# Design review: a minibinder against a HicA family toxin

The target is a bacterial addiction module toxin of the HicA family.

Target sequence: MPRLPVINHKKLEKVLKNLGFEEIRQKGSHAFFKRFSDGKTTVVPKHNGDLGKGLLRKILNEIDLSIGELEKRLRK

Starting binder sequence: MAKKKKKKLSEAELYKEKKKEYSEILDMIEKEVDKIKKEKKGSLSKKEIDALIYDLKKKLVKEFMKKYPNVSKDEIEKFFKQMLKILLYIILNQ

Predicted starting complex, target first:
């Protein structure tokens, strides 16, 4: 079972943008992302610190992204 | 003045207009979720979160369509539901 990486919101947001997600709104405590090609949508809290593991797993599930693919995108 | 009638929107500009509609929806959702966060005393069950999603979606779609009667109800409902689900599970379970 691959281990979920420990990352902050900035790193996850970069991965989402590389996957074609666009940030819908520019302000607030949460970043909202939508990929218009297939309609997938997710939200990323902008709190300081690392994302909670349960939250990150839920976000990956919402966008259908494997842990392996996440790690691959993070290495760049 | 006379120049405003010949506004031809590029693909990027149409995208930005759609994003502004979604941004207003998100503002409505966060306002309601903030009220719930202030009023709750502990975590909410899945059943309670599902009921909130249903009730808030119905309320907020109705309010949004009063202001924007020509939007696709199906599109707006899907977006409200998707964002309410994610935001309620993310914010209220932290």
């Amino acid at each position: 079972m691959p281990r979920l990486p420990v990352i902050n919101h900035k790193k996850l947001e970069k991965v989402l943008k590389n996957l074609g997600f666009e940030e819908i709104r520019q302000k607030g405590s949460h970043a909202f992302f939508k990929r218009f090609s297939d309609g997938k949508t997710t939200v990323v809290p902008k709190h300081n610190g690392d994302l909670g593991k349960g939250l990150l797993r839920k976000i990956l599930n919402e966008i259908d992204l494997s842990i392996g693919e996440l790690e691959k995108r993070l290495r760049k | 003045m006379a120049k405003k009638k010949k506004k031809k929107l590029s693909e990027a500009e149409l995208y930005k207009e759609k994003k502004k509609e979604y941004s207003e929806i998100l503002d409505m959702i966060e306002k309601e979720v903030d009220k719930i966060k202030k009023e709750k005393k502990g975590s909410l069950s899945k059943k309670e979160i599902d009921a909130l999603i249903y009730d808030l979606k119905k309320k907020l779609v109705k309010e949004f369509m009063k202001k924007y009667p020509n939007v696709s109800k199906d599109e707006i409902e899907k977006f409200f539901k998707q964002m309410l689900k994610i935001l309620l599970y993310i914010i209220l379970n932290q």

Every structure and outcome here comes from computation, and none from a laboratory measurement.

1. For this binder, D27G/I90Y is predicted to hinder binding. In the starting design, D27 on helix 1 forms a salt bridge with target R25, and I90 on helix 3 rests against target V43, P45 and L55. The mutant cannot be placed reliably on the target. Glycine removes a charge and may loosen the helix, while tyrosine may be too bulky, so either edit could be responsible. The starting sequence remains the working design.

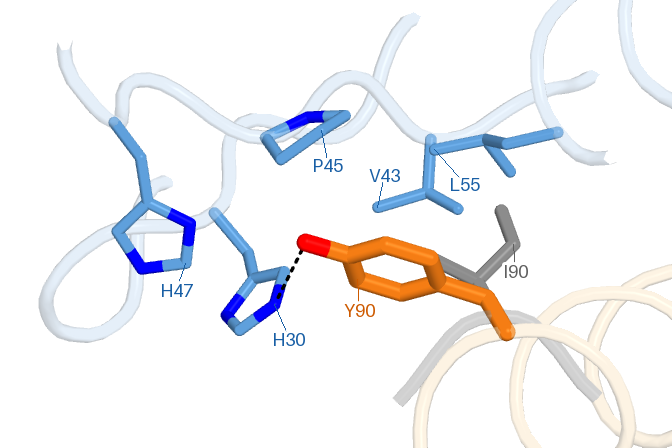
I90Y near target H30, V43, P45 and L55, with the old side chain in gray, the new one in orange and target residues in blue. Each close-up shows one of several predicted models, with close polar atoms joined by dashes; only those that persist from model to model count as bonds in the text.

2. The predicted effect of S23I/E30K on binding is detrimental. Both helix 1 residues originally meet target R25, E30 through a salt bridge, and E30 also touches target F32. The mutant has no dependable bound arrangement. Repulsion between the new lysine and target R25 is plausible, though the isoleucine may contribute. Neither edit is kept.

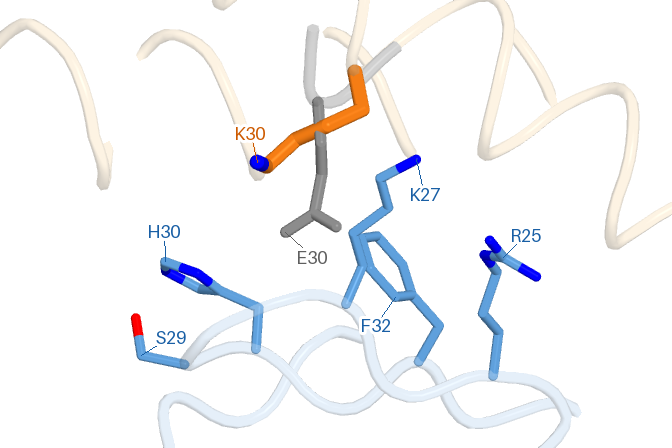
E30K with target R25, K27, H30 and F32.

3. Given Y15K/L26I, binding is expected to be greatly improved. On helix 1, K15 keeps the tyrosine's contacts with target E22 and F36 and adds a salt bridge to E22, which binder K19 now also leans against. I26 touches target I24, R25 and F32, as the leucine does. The new charge pair is an appealing explanation, but its share cannot be separated from the change of shape at position 26. Both edits enter the working design.

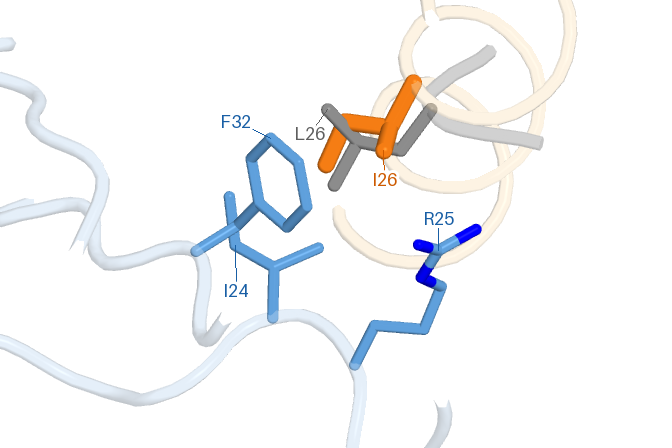
L26I with target I24, R25 and F32.

4. Q82T is predicted to help binding. This helix 3 position trades a hydrogen bond to T41, on a target strand, for packing against the same residue. Nearby, binder K85 gains contact with target K58, and binder I86 with target T42. The shorter side chain may let the helix settle more snugly. The edit is carried forward.

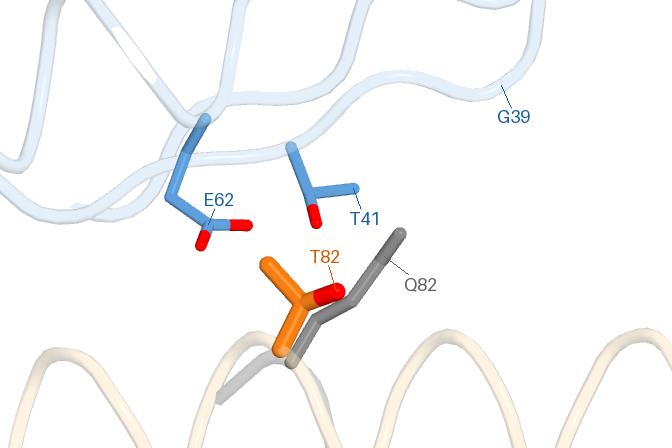
Q82T with target G39, T41 and E62.

5. The computed effect of D27F/Y89W on binding is strongly detrimental. F27 still touches target R25 but cannot form the aspartate's salt bridge. W89, like the tyrosine, covers G54, L55 and K58 on the target's helix. Elsewhere, binder K85 loses target K58 and E62, and binder I90 loses target H30. The missing charge, a helix 3 displaced by the larger ring, or both could explain the drop. The working design stands.

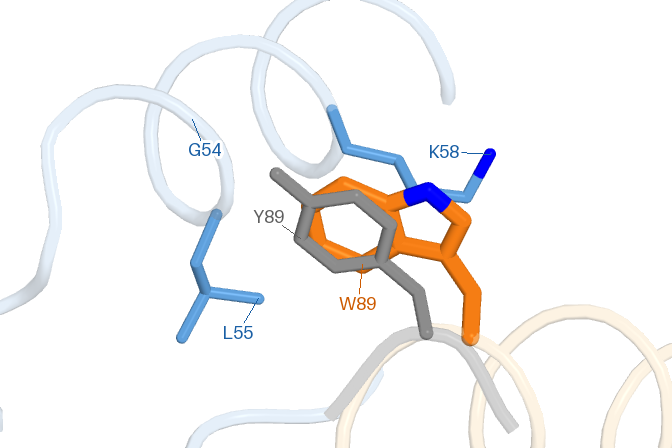
Y89W with target G54, L55 and K58.

6. With Y22F, expected binding is diminished. The helix 1 tyrosine lies against target I24, K34 and F36, whereas phenylalanine meets K34 and T41. Other contacts shift too, including loss of the salt bridge from binder E30 to target R25. Only a hydroxyl is removed, which suggests that it helps position the ring, although it shows no hydrogen bond to the target at this stage. Y22 stays.

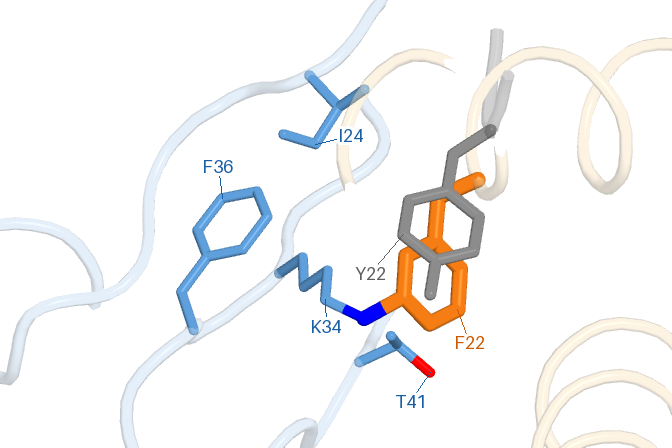
Y22F with target I24, K34, F36 and T41.

7. For this binder, I86L helps predicted binding. The leucine on helix 3 keeps contact with target T42 and V43 but leaves target E62, which now touches and hydrogen-bonds to binder T82. Binder K85 loses its contact with target K58. Moving the side chain's branch away from the backbone may make room for the new hydrogen bond, and leucine generally suits helices better. L86 joins the working design.

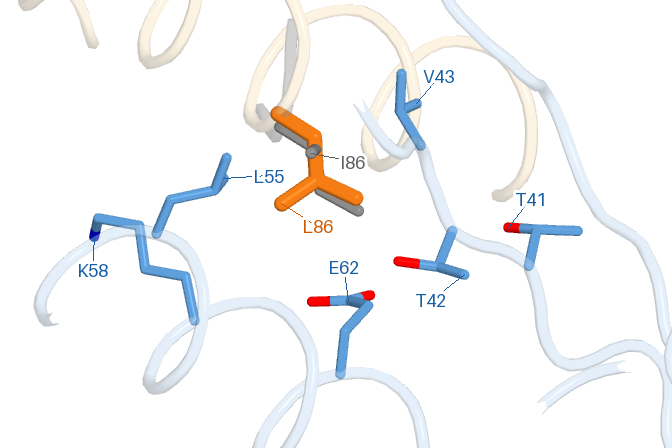
I86L with target T42, V43, K58 and E62.

8. The modelled effect of E30H/Y89Q on binding is neutral. The binder's new histidine gives up the salt bridge to target R25, but keeps target F32, reaches K27 and hydrogen-bonds to the target's own H30. Q89 loses target G54, stays against L55 and K58, and adds a hydrogen bond to K58. New polar contacts may offset the losses, or one edit may mask the other. Neither is adopted.

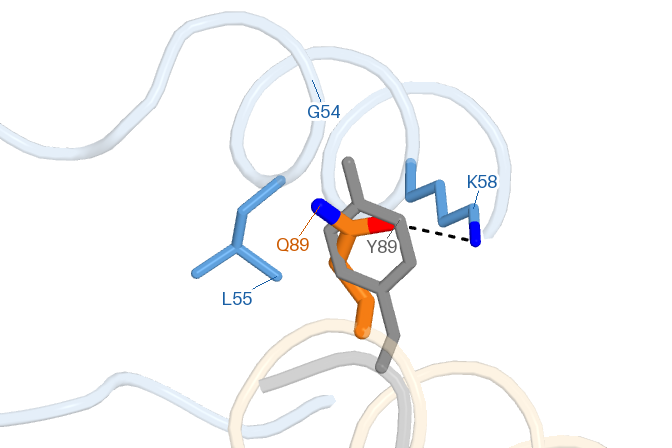
Y89Q with target G54, L55 and K58.

9. Given K19L/L86I, binding is expected to weaken. On helix 1, L19 exchanges the lysine's salt bridge with target E22 for contact with I24, while keeping F36. I86 returns to touching target E62. Because this reverses the favorable edit in mutant 7, the isoleucine probably contributes, and the part played by L19 is unresolved. Both edits are dropped.

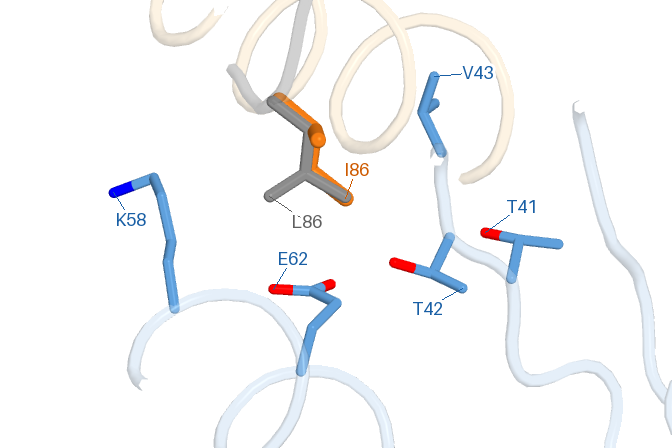
L86I with target T42, V43, K58 and E62.

10. K81L is predicted to be binding-neutral. Neither side chain at this helix 3 position has a lasting contact with the target, which probably explains the indifference. Binder L86 gains target E62 and binder S23 loses packing against target R25, with no evident net effect. The working design keeps K81.

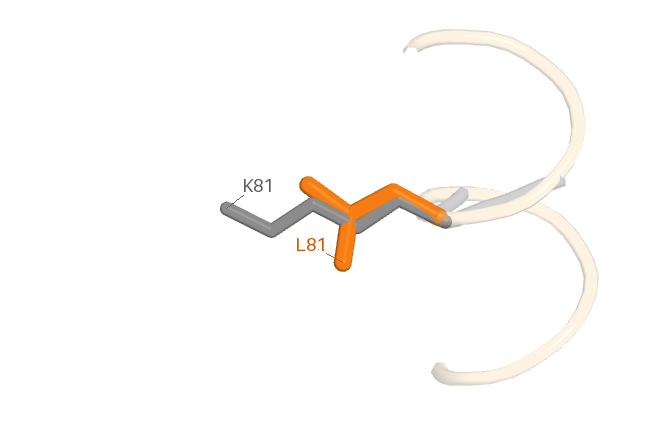
K81L, with no target residue near enough to be drawn.

11. The computed effect of D74K on binding is neutral. This helix 3 position does not engage the target consistently with either charge, and contacts elsewhere are unchanged. It appears to lie outside the interface, and D74 is retained.

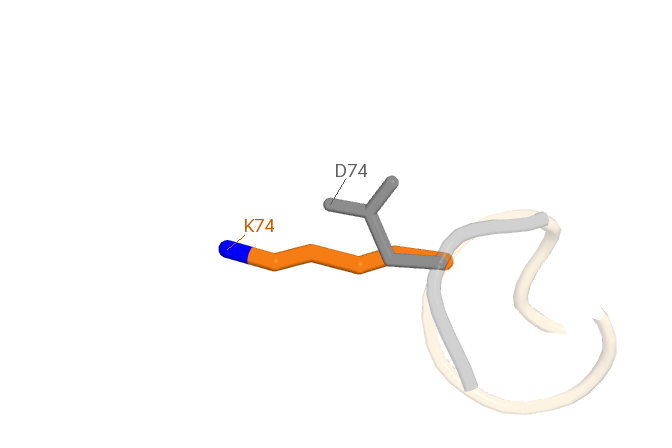
D74K, with no target residue within drawing range.

12. With E30K/I90M, expected binding is greatly diminished. In the working design, E30 pairs with target R25 and touches F32, while I90 nestles among target H30, V43, P45 and L55. The mutant yields no trustworthy placement, so its contacts are unknown. As in mutant 2, lysine beside a basic patch is suspect, but flexible methionine may also fill the isoleucine's site poorly. Neither edit is kept.

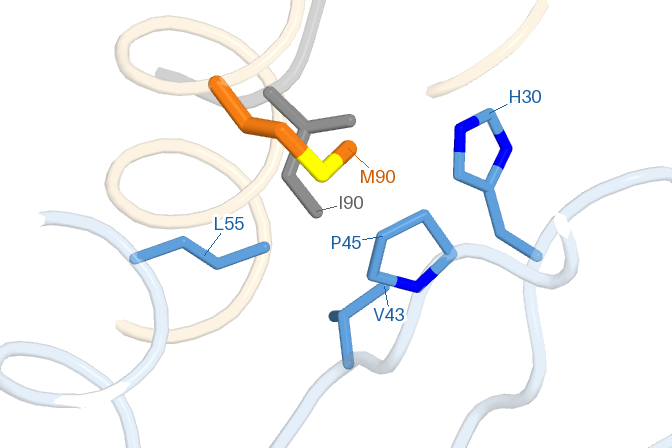
I90M laid onto the earlier design's pose, with target H30, V43, P45 and L55.

13. For this binder, K85R is modelled as binding-neutral. Arginine preserves the salt bridge from helix 3 to target E62, and the only loss is the packing of binder S23 against target R25. Either positive side chain seems adequate here. K85 remains.

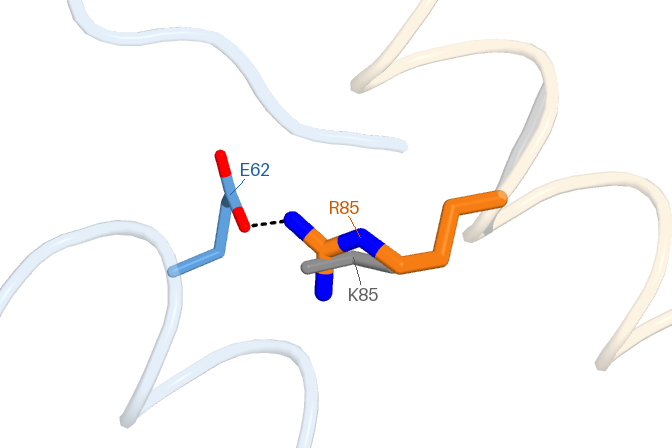
K85R with target E62.

14. The predicted effect of K19T/F79T on binding is favorable. T19 leaves target E22 and F36, giving up a salt bridge, and lies against I24. On helix 3, F79 contacts target I24 and T41, whereas T79 only grazes G39 and T41. Binder Y22 gains target F32 and a hydrogen bond to the F33 backbone, and binder K18 reaches target F36, although some other helix 1 packing is lost. The smaller side chains may let Y22 seat more closely against the strands. Neither edit is tested alone, and both enter the working design.

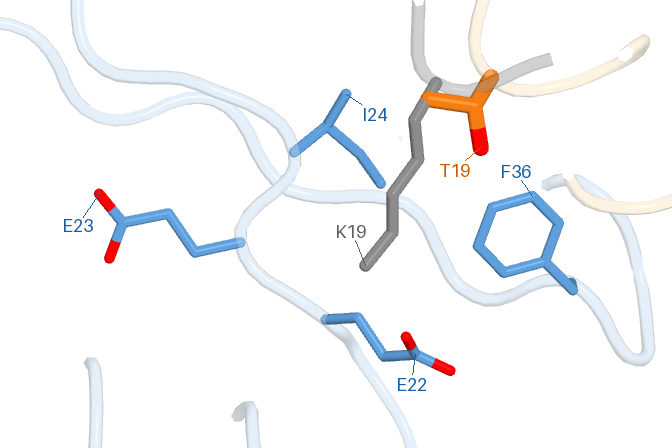
K19T with target E22, I24 and F36.

15. Given K15R, binding is expected to be essentially unaltered. Arginine reproduces the lysine's salt bridge with target E22 and its contact with F36 on a target loop. Binder T19, S23 and E30 shed contacts without apparent cost. Either basic residue seems to serve, and the working design keeps K15.

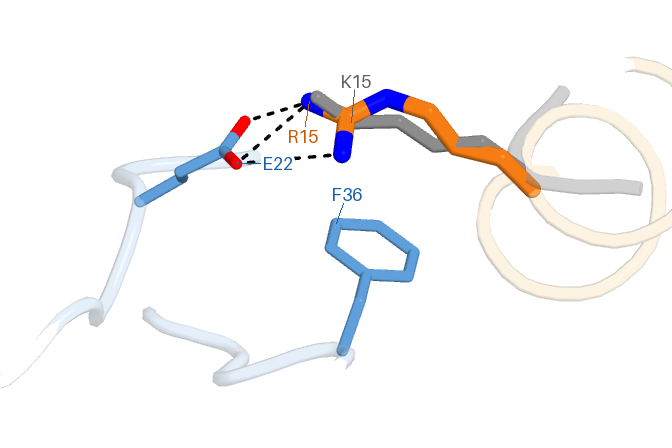
K15R with target E22 and F36.

16. Y22E/L87I is predicted to hinder binding severely. Y22 spans target I24, F32, F33, K34 and T41 and hydrogen-bonds to the backbone of F33 and T42. Glutamate retains only target I24 and K34, forming a salt bridge with the latter. On helix 3, I87 keeps target F32 but loses V43, and binder M83 loses target T42 and V43. The new charge pair apparently cannot replace so much packing, though the cost cannot be divided between the edits. Both are discarded.

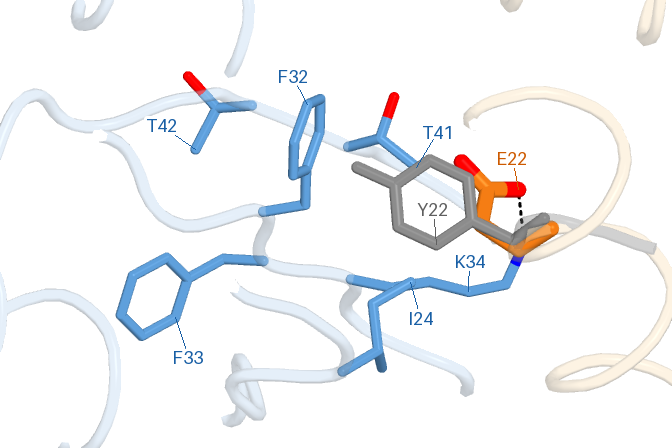
Y22E with target I24, F32, F33, K34, T41 and T42.

The best design overall is mutant 14, which carries Y15K/K19T/L26I/F79T/Q82T/I86L. Its predicted binding is far better than that of the starting design, and its interface is modelled with confidence.

Final binder sequence: MAKKKKKKLSEAELKKEKTKEYSEIIDMIEKEVDKIKKEKKGSLSKKEIDALIYDLKKKLVKEFMKKYPNVSKDEIEKTFKTMLKLLLYIILNQ

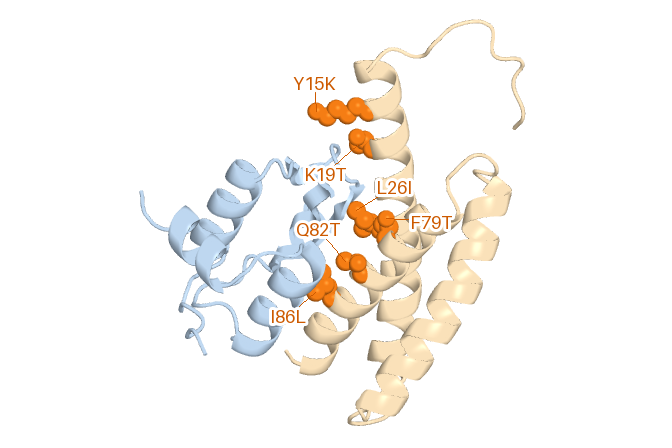
The whole final complex, with the target in pale blue, the binder in pale orange and the side chains that differ from the start as orange spheres.

The predictions favor a binder that covers the target's strands with a largely hydrophobic face formed by helices 1 and 3. Binder Y22 is central, offering a ring for packing and a hydroxyl able to reach the target backbone. Binder I26, M83, L86, L87 and I90 cover the area around target F32 and V43, with leucine preferred to isoleucine at 86, while binder Y89 lies along the target's helix. Compact threonine is favored at binder position 82, and at 19 and 79 as a pair.

Around that core, the predictions favor complementary charges: lysine or arginine at binder positions 15 and 85, facing target E22 and E62, and acidic residues at 27 and 30, facing target R25 and K27. Histidine at binder position 30 is tolerated together with glutamine at 89, and the edits tried at 74 and 81 offer nothing. The clearest change to avoid is replacing binder Y22. On the weaker evidence of paired edits, the predictions also disfavor removing the binder's acid at 27, placing lysine at 30, or exchanging I90 for tyrosine or methionine.